A tryptophan forms the very last residue of the target, a pectinesterase inhibitor domain-containing protein from Pentapetalae. Its large ring sits on a loop beside a mostly helical surface that mixes aspartates with tyrosines, alanines and a methionine. Our binder for this site is a 73-residue helical minibinder.

Target sequence: MFVHIDMYLFPFLTTPHDNLIQKTCNSTKYYDLCLSCLKSNPNSPNADTKGLAVIMVGIGMANATATSSYLSFQLLGTTNDTKMEKVLKECADKYTYAGDALQASVQNLVAESYDYAYMHITAAADYPNACHNAFKRYPGLAYPLELARREDGLKHICYVVLGIIDLLGW

Starting binder: MVDVSKMSDEELRAVLDEYMAFVESPEFKKASKEDIEAMIEQLMDMKDVLLDRDNPKDYMFAVYFIRRLRKRL

Backbone model:
Amino acid sequence: MFVHIDMYLFPFLTTPHDNLIQKTCNSTKYYDLCLSCLKSNPNSPNADTKGLAVIMVGIGMANATATSSYLSFQLLGTTNDTKMEKVLKECADKYTYAGDALQASVQNLVAESYDYAYMHITAAADYPNACHNAFKRYPGLAYPLELARREDGLKHICYVVLGIIDLLGW
Amino acid sequence: MVDVSKMSDEELRAVLDEYMAFVESPEFKKASKEDIEAMIEQLMDMKDVLLDRDNPKDYMFAVYFIRRLRKRL
């Protein structure tokens, strides 16, 4: 049966979703990050471009939540400095706000309201900047190296999503 | 270098209104790359202030204009 042979031959061809992931990530600022994130997710093979954006948003949401928890439960518990405590609480809130903005963008993407999605993802990248700036308001307060790594990670995920939204539309 | 952090919400709104008129004008298509980059820089500063003031409507307009201007580059 040709249908049976076609199903057998499918494993030898690059599937359309592998090409889609590569083409999608090639339009983004961080190709290797985009590719690594999407290929590691079991839902990516069945996703269209909008679905790939939603998958990336989900990775960002988990990252934002983990960083808010890191600030609240690891860093706050290890300091007696009242200025550091204040900034860490503000930062935990900012990463919660980033997660909330990413969550709102899912509904925007589903509704194909790409201007609203773009705005919410931009805000999600801006909240880590606001946390960093809160540290700068207190001279002598060191910005933790691990927090800087987490800031870059979330911002890069957001920038990947913005690149995917630019493929989807205005 | 204008310090947008000292502008009132009304002053920031007026600047955004000027950007709305600009992006709808023939001047938008004629603007130099250097002018576009300067406008983006101003809007980037403005959006940070608007986010800090919890002004989501005007924040969204600033983001929209940045996106429009970046497409000129």

Every structure and every change in binding described here is computed, and none is measured. Each candidate is compared with the reference, meaning the best design so far, which at first is the starting binder.

## Candidate 1: position 8

Once Ser8→Thr is in the sequence, predicted affinity is about the same. Position 8 lies in a binder loop, where neither serine nor threonine makes lasting contact with the target, so the extra methyl group presumably has nothing to act on. The reference keeps Ser8.

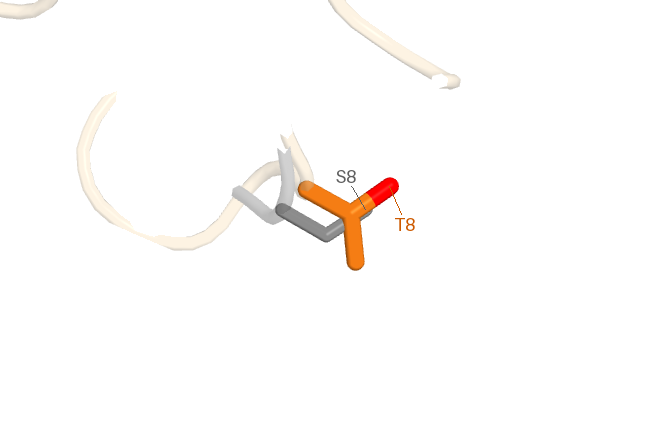
Ser8→Thr, with the old side chain in gray and the new one in orange; target residues, blue in these close-ups, are too distant to appear here. These views use one predicted model apiece and draw its polar contacts as dashes; the text goes by what most predictions agree on, which may be fewer bonds.

## Candidate 2: position 47

Let's talk about Lys47→Gln. It is predicted to hurt binding badly. In the reference, Lys47 on binder helix 3 rests against the target's Thr122 and forms a salt bridge with its Asp126. With glutamine, the binder can no longer be placed reliably on the target. Glutamine can donate hydrogen bonds but has no charge, which suggests that the attraction to the aspartate matters. Lys47 stays.

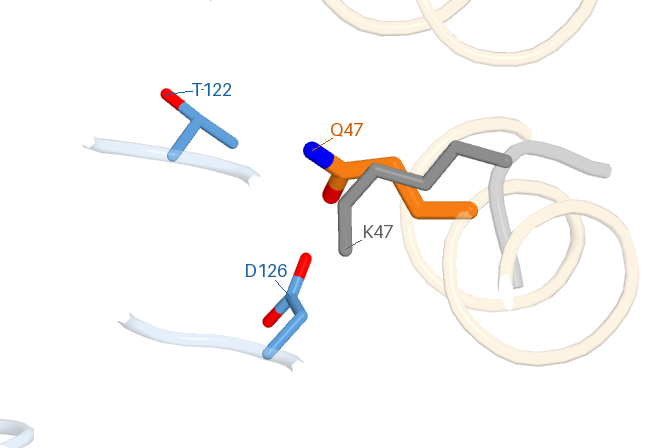
Lys47→Gln, shown with target residues Thr122 and Asp126.

## Candidate 3: positions 47, 51, 64 and 67

For the Lys47→Ile + Leu51→Ile + Tyr64→Trp + Arg67→Tyr variant, the modelled interface binds far worse. No trustworthy arrangement emerges, so we can only examine what the old residues do. Besides the Lys47 salt bridge, the swaps affect Leu51, which lies against the target's Asp126 and Tyr127, and Tyr64, which touches the target's terminal Trp170.

Arg67, on binder helix 4, is especially well connected. It pairs with the target's Asp115 and Asp166, leans on Tyr118 and Trp170, and hydrogen-bonds to the backbone of Gly169. Removing positive charges that face an acidic surface is a plausible cause, but we cannot divide the blame. None of the swaps is kept.

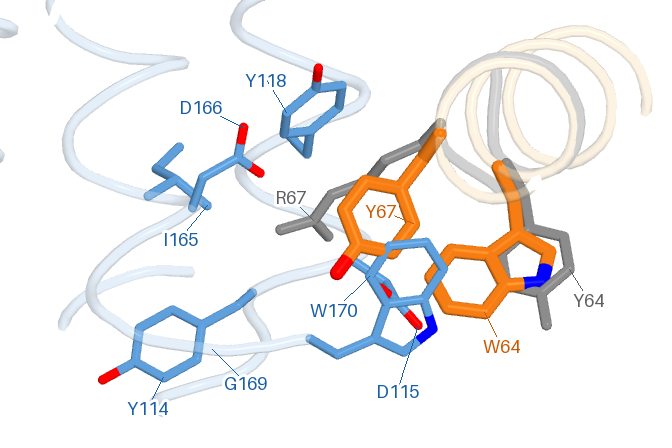
Arg67→Tyr + Tyr64→Trp laid onto the earlier design's pose, with target residues including Asp115, Tyr118, Asp166 and Trp170.

## Candidate 4: position 51

Leu51→Trp greatly weakens predicted binding. The tryptophan keeps leucine's contacts with the target's Asp126 and Tyr127 and also reaches Ala123. The binder's Arg70 gains a salt bridge to target Asp166, and its Lys71 a hydrogen bond to that residue's backbone, while binder Tyr59 loses touch with target Met119.

These contacts do not explain so large a drop. The bulky ring may disturb how the helices sit together; in any case, extra contacts do not guarantee a better design. The reference retains leucine.

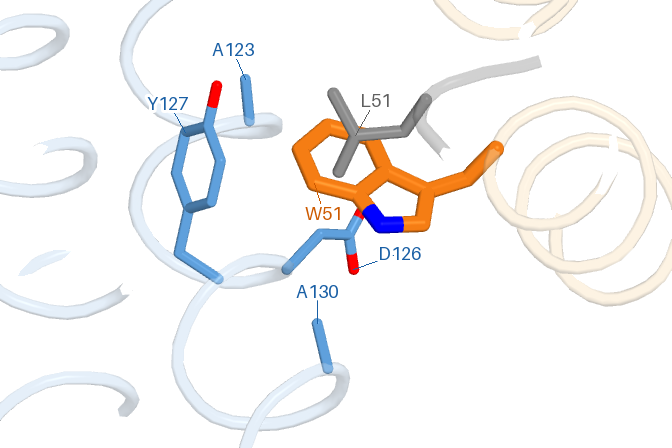
Leu51→Trp among target residues Ala123, Asp126, Tyr127 and Ala130.

## Candidate 5: positions 48, 59, 68 and 71

When Asp48→Lys + Tyr59→Trp + Arg68→Ile + Lys71→Met are present, the binder's hold is expected to loosen sharply. Its position on the target becomes uncertain, leaving no new contacts to read.

In the reference, binder Asp48 sits near the like-charged target Asp126, so a lysine looks sensible on paper. However, the candidate also gives up Tyr59, which hydrogen-bonds to the target's Asp126 and the backbone of Ala123, along with Arg68 and Lys71, which both lie against target Trp170. Any of these changes could contribute, and all are discarded.

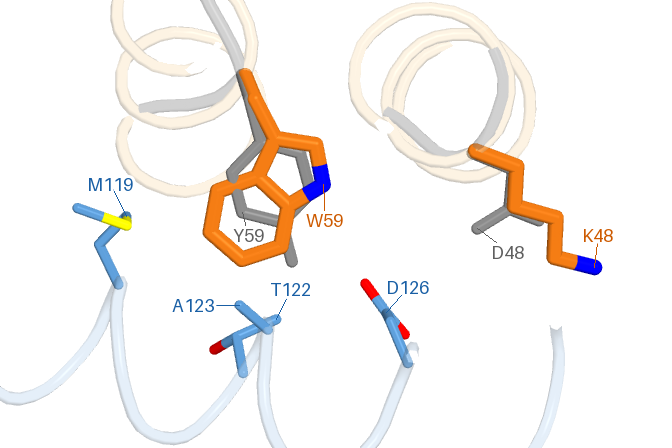
Tyr59→Trp + Asp48→Lys laid onto the earlier design's pose, with target residues Met119, Thr122, Ala123 and Asp126.

## Candidate 6: positions 48, 51, 64 and 67

With Asp48→Ala + Leu51→Phe + Tyr64→Arg + Arg67→Lys installed, the design is predicted to be an inferior binder. Several changes look attractive: Ala48 removes the like charge near target Asp126, Phe51 extends to the target's Ala123 and Ala130, and Arg64 trades target Trp170 for Met119 and a salt bridge with Asp115.

Lys67, though, does only part of arginine's job. It holds the target's Asp166, Tyr118 and Trp170 but loses Asp115 and the Gly169 backbone, perhaps because an amine cannot span partners as a guanidinium group can. Binder Lys71 also leaves Trp170. No single cause is isolated, and the reference stands.

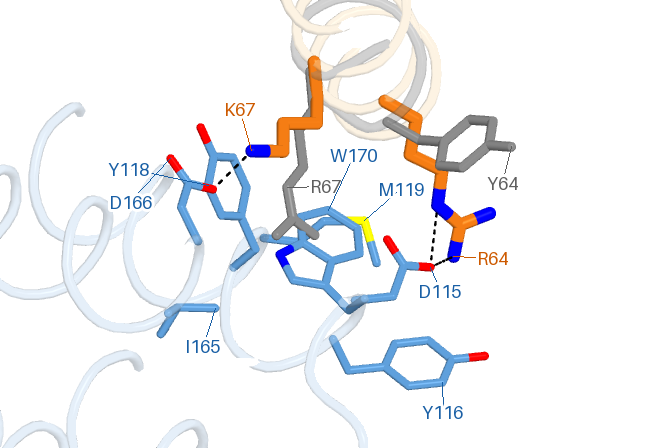
Arg67→Lys + Tyr64→Arg, with target residues including Asp115, Tyr118, Met119, Asp166 and Trp170.

## Candidate 7: position 56

Once Pro56→Val is in the sequence, predicted affinity is higher. The proline, in binder helix 4, has no persistent target contact, and the valine only grazes the target's Tyr127.

More happens elsewhere. Binder Asp54 gains a salt bridge with target Lys94, and binder Tyr59 now lies against target Asp126 and hydrogen-bonds to the backbone of Thr122. In exchange, the binder's Lys47, Tyr59 and Met60 lose their packing with the target's Thr122, Met119 and Tyr116, respectively. Proline restricts the backbone, so replacing it may let the helix and the preceding loop settle differently. This candidate becomes the reference.

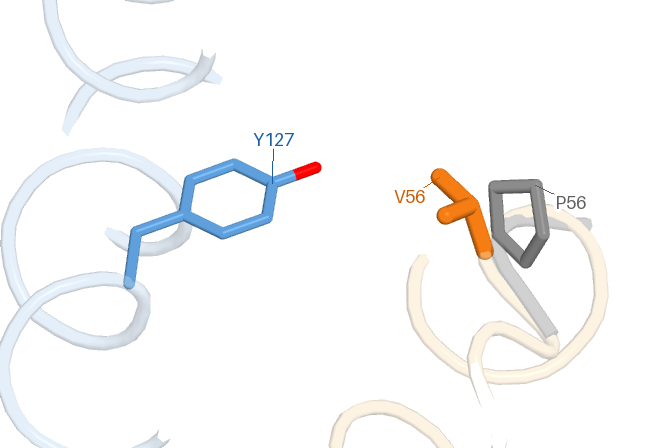
Pro56→Val near target Tyr127, with the old binder laid onto the new pose.

## Candidate 8: position 54

Now consider Asp54→Gly. It hurts computed binding. Glycine has no side chain to offer the target's Lys94, so this binder loop loses its new salt bridge. Binder Tyr64 also slips off target Met119, its partner in the current reference. The result suggests that the charge pair is useful, although glycine's flexibility may contribute too. Asp54 remains.

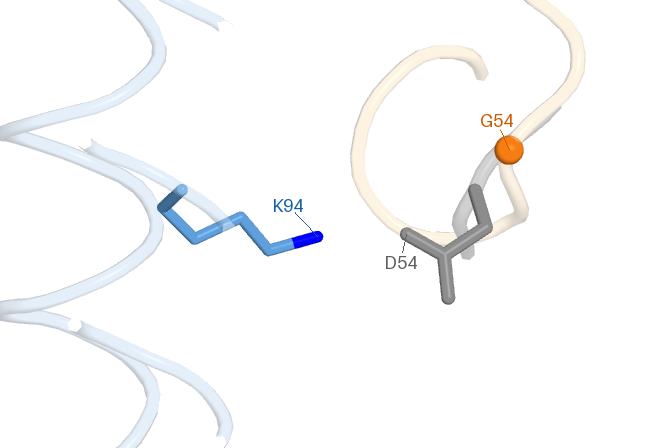
Asp54→Gly, shown with target Lys94.

## Candidate 9: positions 47, 54, 64 and 70

For the Lys47→Gln + Asp54→Asn + Tyr64→Asn + Arg70→Met variant, the interface is predicted to bind much worse. The complex has no dependable geometry. The first two swaps neutralize the partners of the target's Asp126 and Lys94, the third removes a ring from its Met119, and the fourth removes a hydrogen-bond donor from its Tyr118. Since Lys47→Gln alone is very damaging in candidate 2, we learn little about the other three. The reference is unchanged.

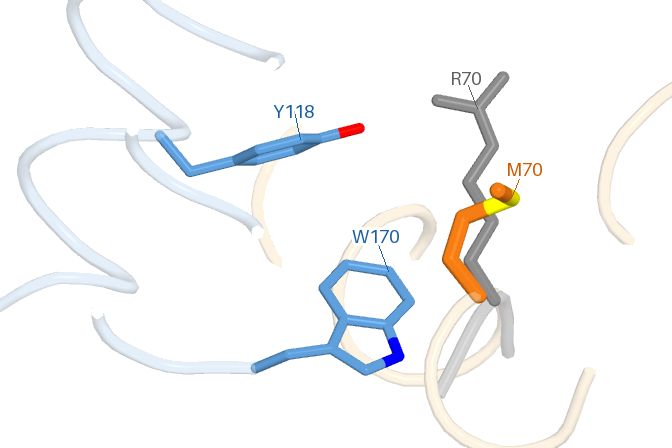
Arg70→Met laid onto the earlier design's pose, with target residues Tyr118 and Trp170.

## Candidate 10: position 47

Lys47→Ala severely weakens modelled binding. The reference lysine pairs with target Asp126, whereas the alanine variant finds no convincing way to sit on the target. A long polar side chain and a small nonpolar one thus give the same result. Both lack the positive charge, which strengthens the inference that this salt bridge anchors the binder. We keep the lysine.

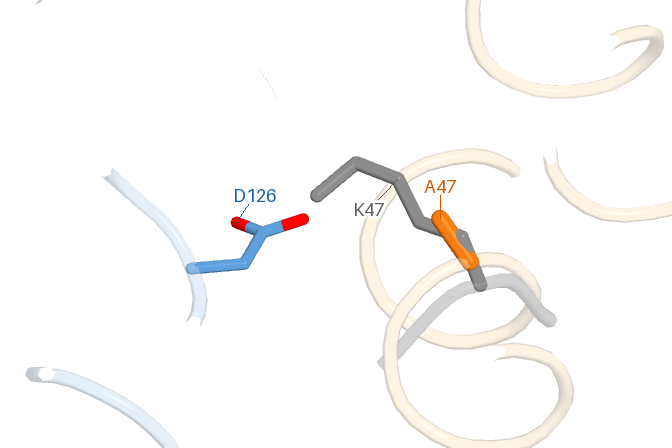
Lys47→Ala, shown with target Asp126.

## Candidate 11: positions 20, 28, 60 and 71

When Met20→Lys + Phe28→Val + Met60→Phe + Lys71→Arg are present, the binder's hold is expected to tighten. Positions 20 and 28, in binder helices 1 and 2, have no sustained target contact before or after. On helix 4, Met60 touches only the target's Met119, while Phe60 spreads across Met119, His120 and Ala123. Arg71 preserves lysine's salt bridge to target Asp115 and its contact with Trp170, and binder Arg70 gains a salt bridge to target Asp166.

A flat, rigid ring covering more of the target helix is an appealing explanation, but no candidate tests it alone. All four swaps enter the new reference together.

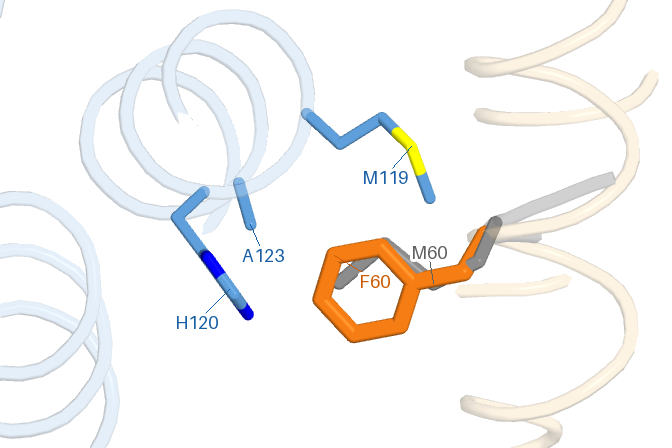
Met60→Phe with target residues Met119, His120 and Ala123.

## Candidate 12: position 52

With Asp52→Pro installed, the design is predicted to be a far inferior binder. Asp52, in binder helix 3, touches and hydrogen-bonds to the target's Asn133; proline does neither. The losses spread, as the binder's Asp54 and Arg71 give up their salt bridges to target Lys94 and Asp115, and its Phe60 leaves target Ala123. Proline lacks the backbone NH that a helix uses, so distortion may account for these distant effects. The swap is dropped.

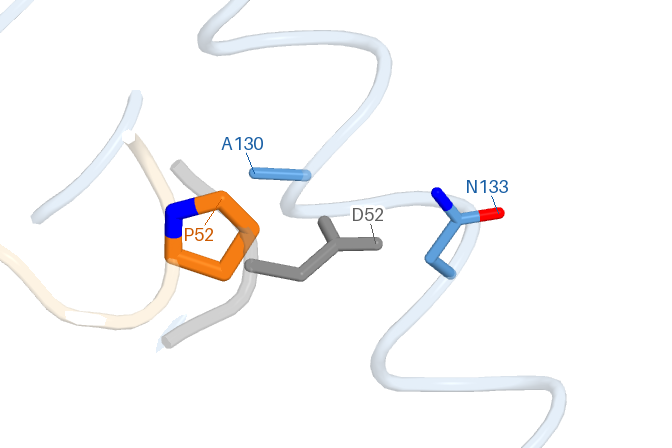
Asp52→Pro with target residues Ala130 and Asn133.

## Candidate 13: position 54

Once Asp54→Leu is in the sequence, computed affinity is much lower. Leucine merely brushes the target's Lys94 and Tyr97 and cannot replace the salt bridge. The links from binder Asp52 to target Asn133 and from binder Arg70 to target Asp166 also disappear. Taken with the glycine result, this suggests that the loop needs a negative charge here and that bulk is no substitute. The reference keeps aspartate.

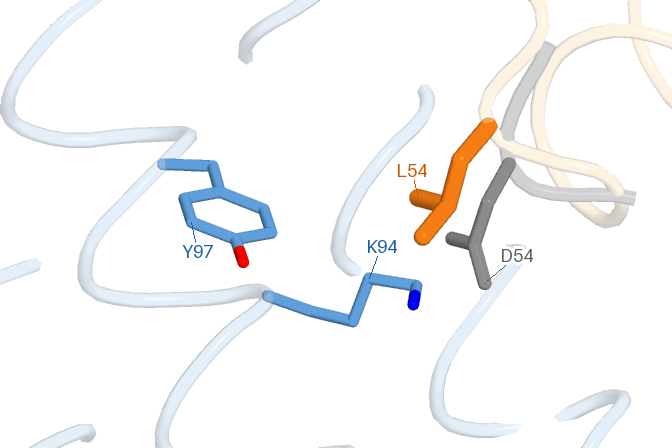
Asp54→Leu with target residues Lys94 and Tyr97.

## Candidate 14: positions 51, 52, 67 and 70

Let's turn to Leu51→Ile + Asp52→Glu + Arg67→Glu + Arg70→Ile. This set greatly hurts predicted binding. Ile51 retains leucine's contacts and adds target Ala123, while Glu52 exchanges target Asn133 for a backbone hydrogen bond with Lys94.

On helix 4, the whole Arg67 network shrinks to a faint contact between Glu67 and target Tyr118. Ile70 keeps none of arginine's links to the target's Tyr118, Asp166 and Trp170. Removing both arginines and putting a carboxylate into an acidic neighborhood probably costs the most, though the swaps are not tested separately. None is carried forward.

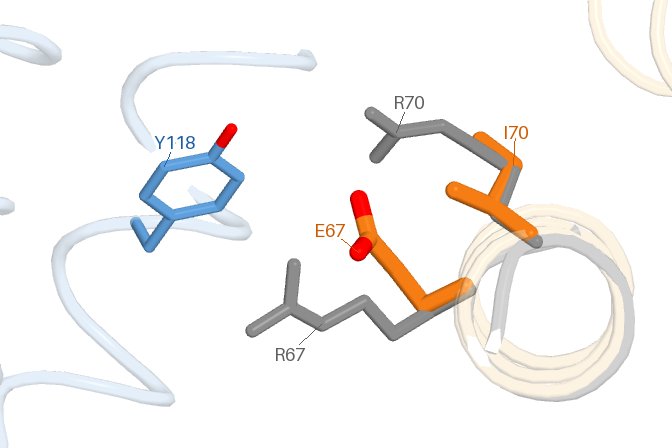
Arg67→Glu + Arg70→Ile near target Tyr118, with the old binder laid onto the new pose.

## Candidate 15: positions 51, 54, 59 and 60

For the Leu51→Val + Asp54→His + Tyr59→Leu + Phe60→Tyr variant, the modelled interface binds far worse. Val51 touches the same residues as leucine. His54 finds the target's Tyr97 and Tyr127 but forfeits the Lys94 salt bridge, and Tyr60 gains a hydrogen bond to target His120 while leaving Ala123.

Leu59 still touches target Ala123 but loses all of tyrosine's hydrogen bonds, and binder Asp52 separates from target Asn133. The new contacts apparently fail to offset these polar losses, though no one swap can be blamed. The reference stays.

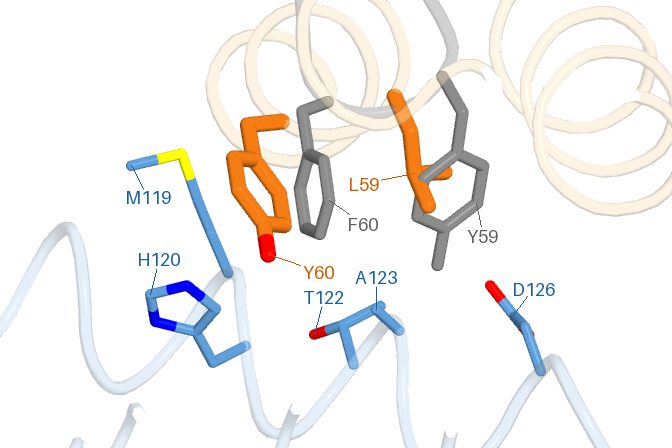
Phe60→Tyr + Tyr59→Leu with target residues Met119, His120, Thr122, Ala123 and Asp126.

## What the target asks of a binder

The best design overall is candidate 11, which carries Pro56→Val together with Met20→Lys + Phe28→Val + Met60→Phe + Lys71→Arg. It is predicted to bind far better than the starting binder, and its interface is modelled with confidence.

Final binder: MVDVSKMSDEELRAVLDEYKAFVESPEVKKASKEDIEAMIEQLMDMKDVLLDRDNVKDYFFAVYFIRRLRRRL

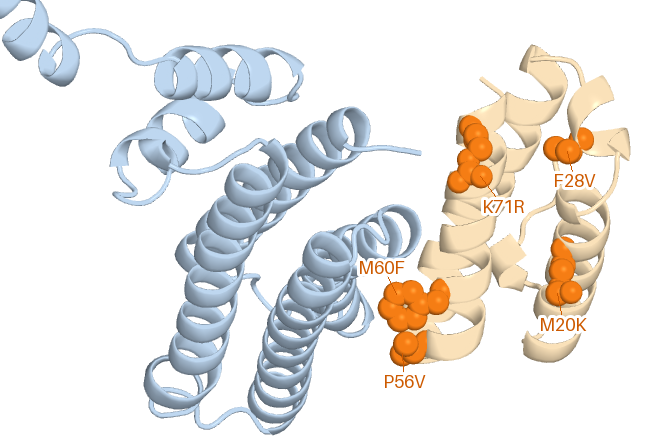
The final complex, with the target in pale blue, the binder in pale orange and the side chains that differ from the start as orange spheres.

The predictions favor matched charges around a patch of nonpolar contact. Single swaps give the clearest support to binder Lys47 facing target Asp126 and binder Asp54 facing target Lys94. The binder's Arg67, Arg70 and Arg71 appear to suit the region around the target's Asp115, Asp166 and Trp170, offering both positive charge and long side chains to lay against the ring, although that evidence comes from contacts and combined swaps.

Between these charged regions, the favored design covers the target helix from Tyr118 to Tyr127 with its own Leu51, Tyr59, Phe60, Val63 and Tyr64. Tyr59 supplies hydrogen bonds as well as a ring, and binder Asp52 adds a polar link to target Asn133.

The predictions argue against neutral side chains at binder positions 47 and 54, tryptophan at 51 and, less directly, the loss of the helix 4 arginines or Tyr59. They also disfavor proline at 52 and 56, where the backbone may determine how well neighboring side chains reach the target.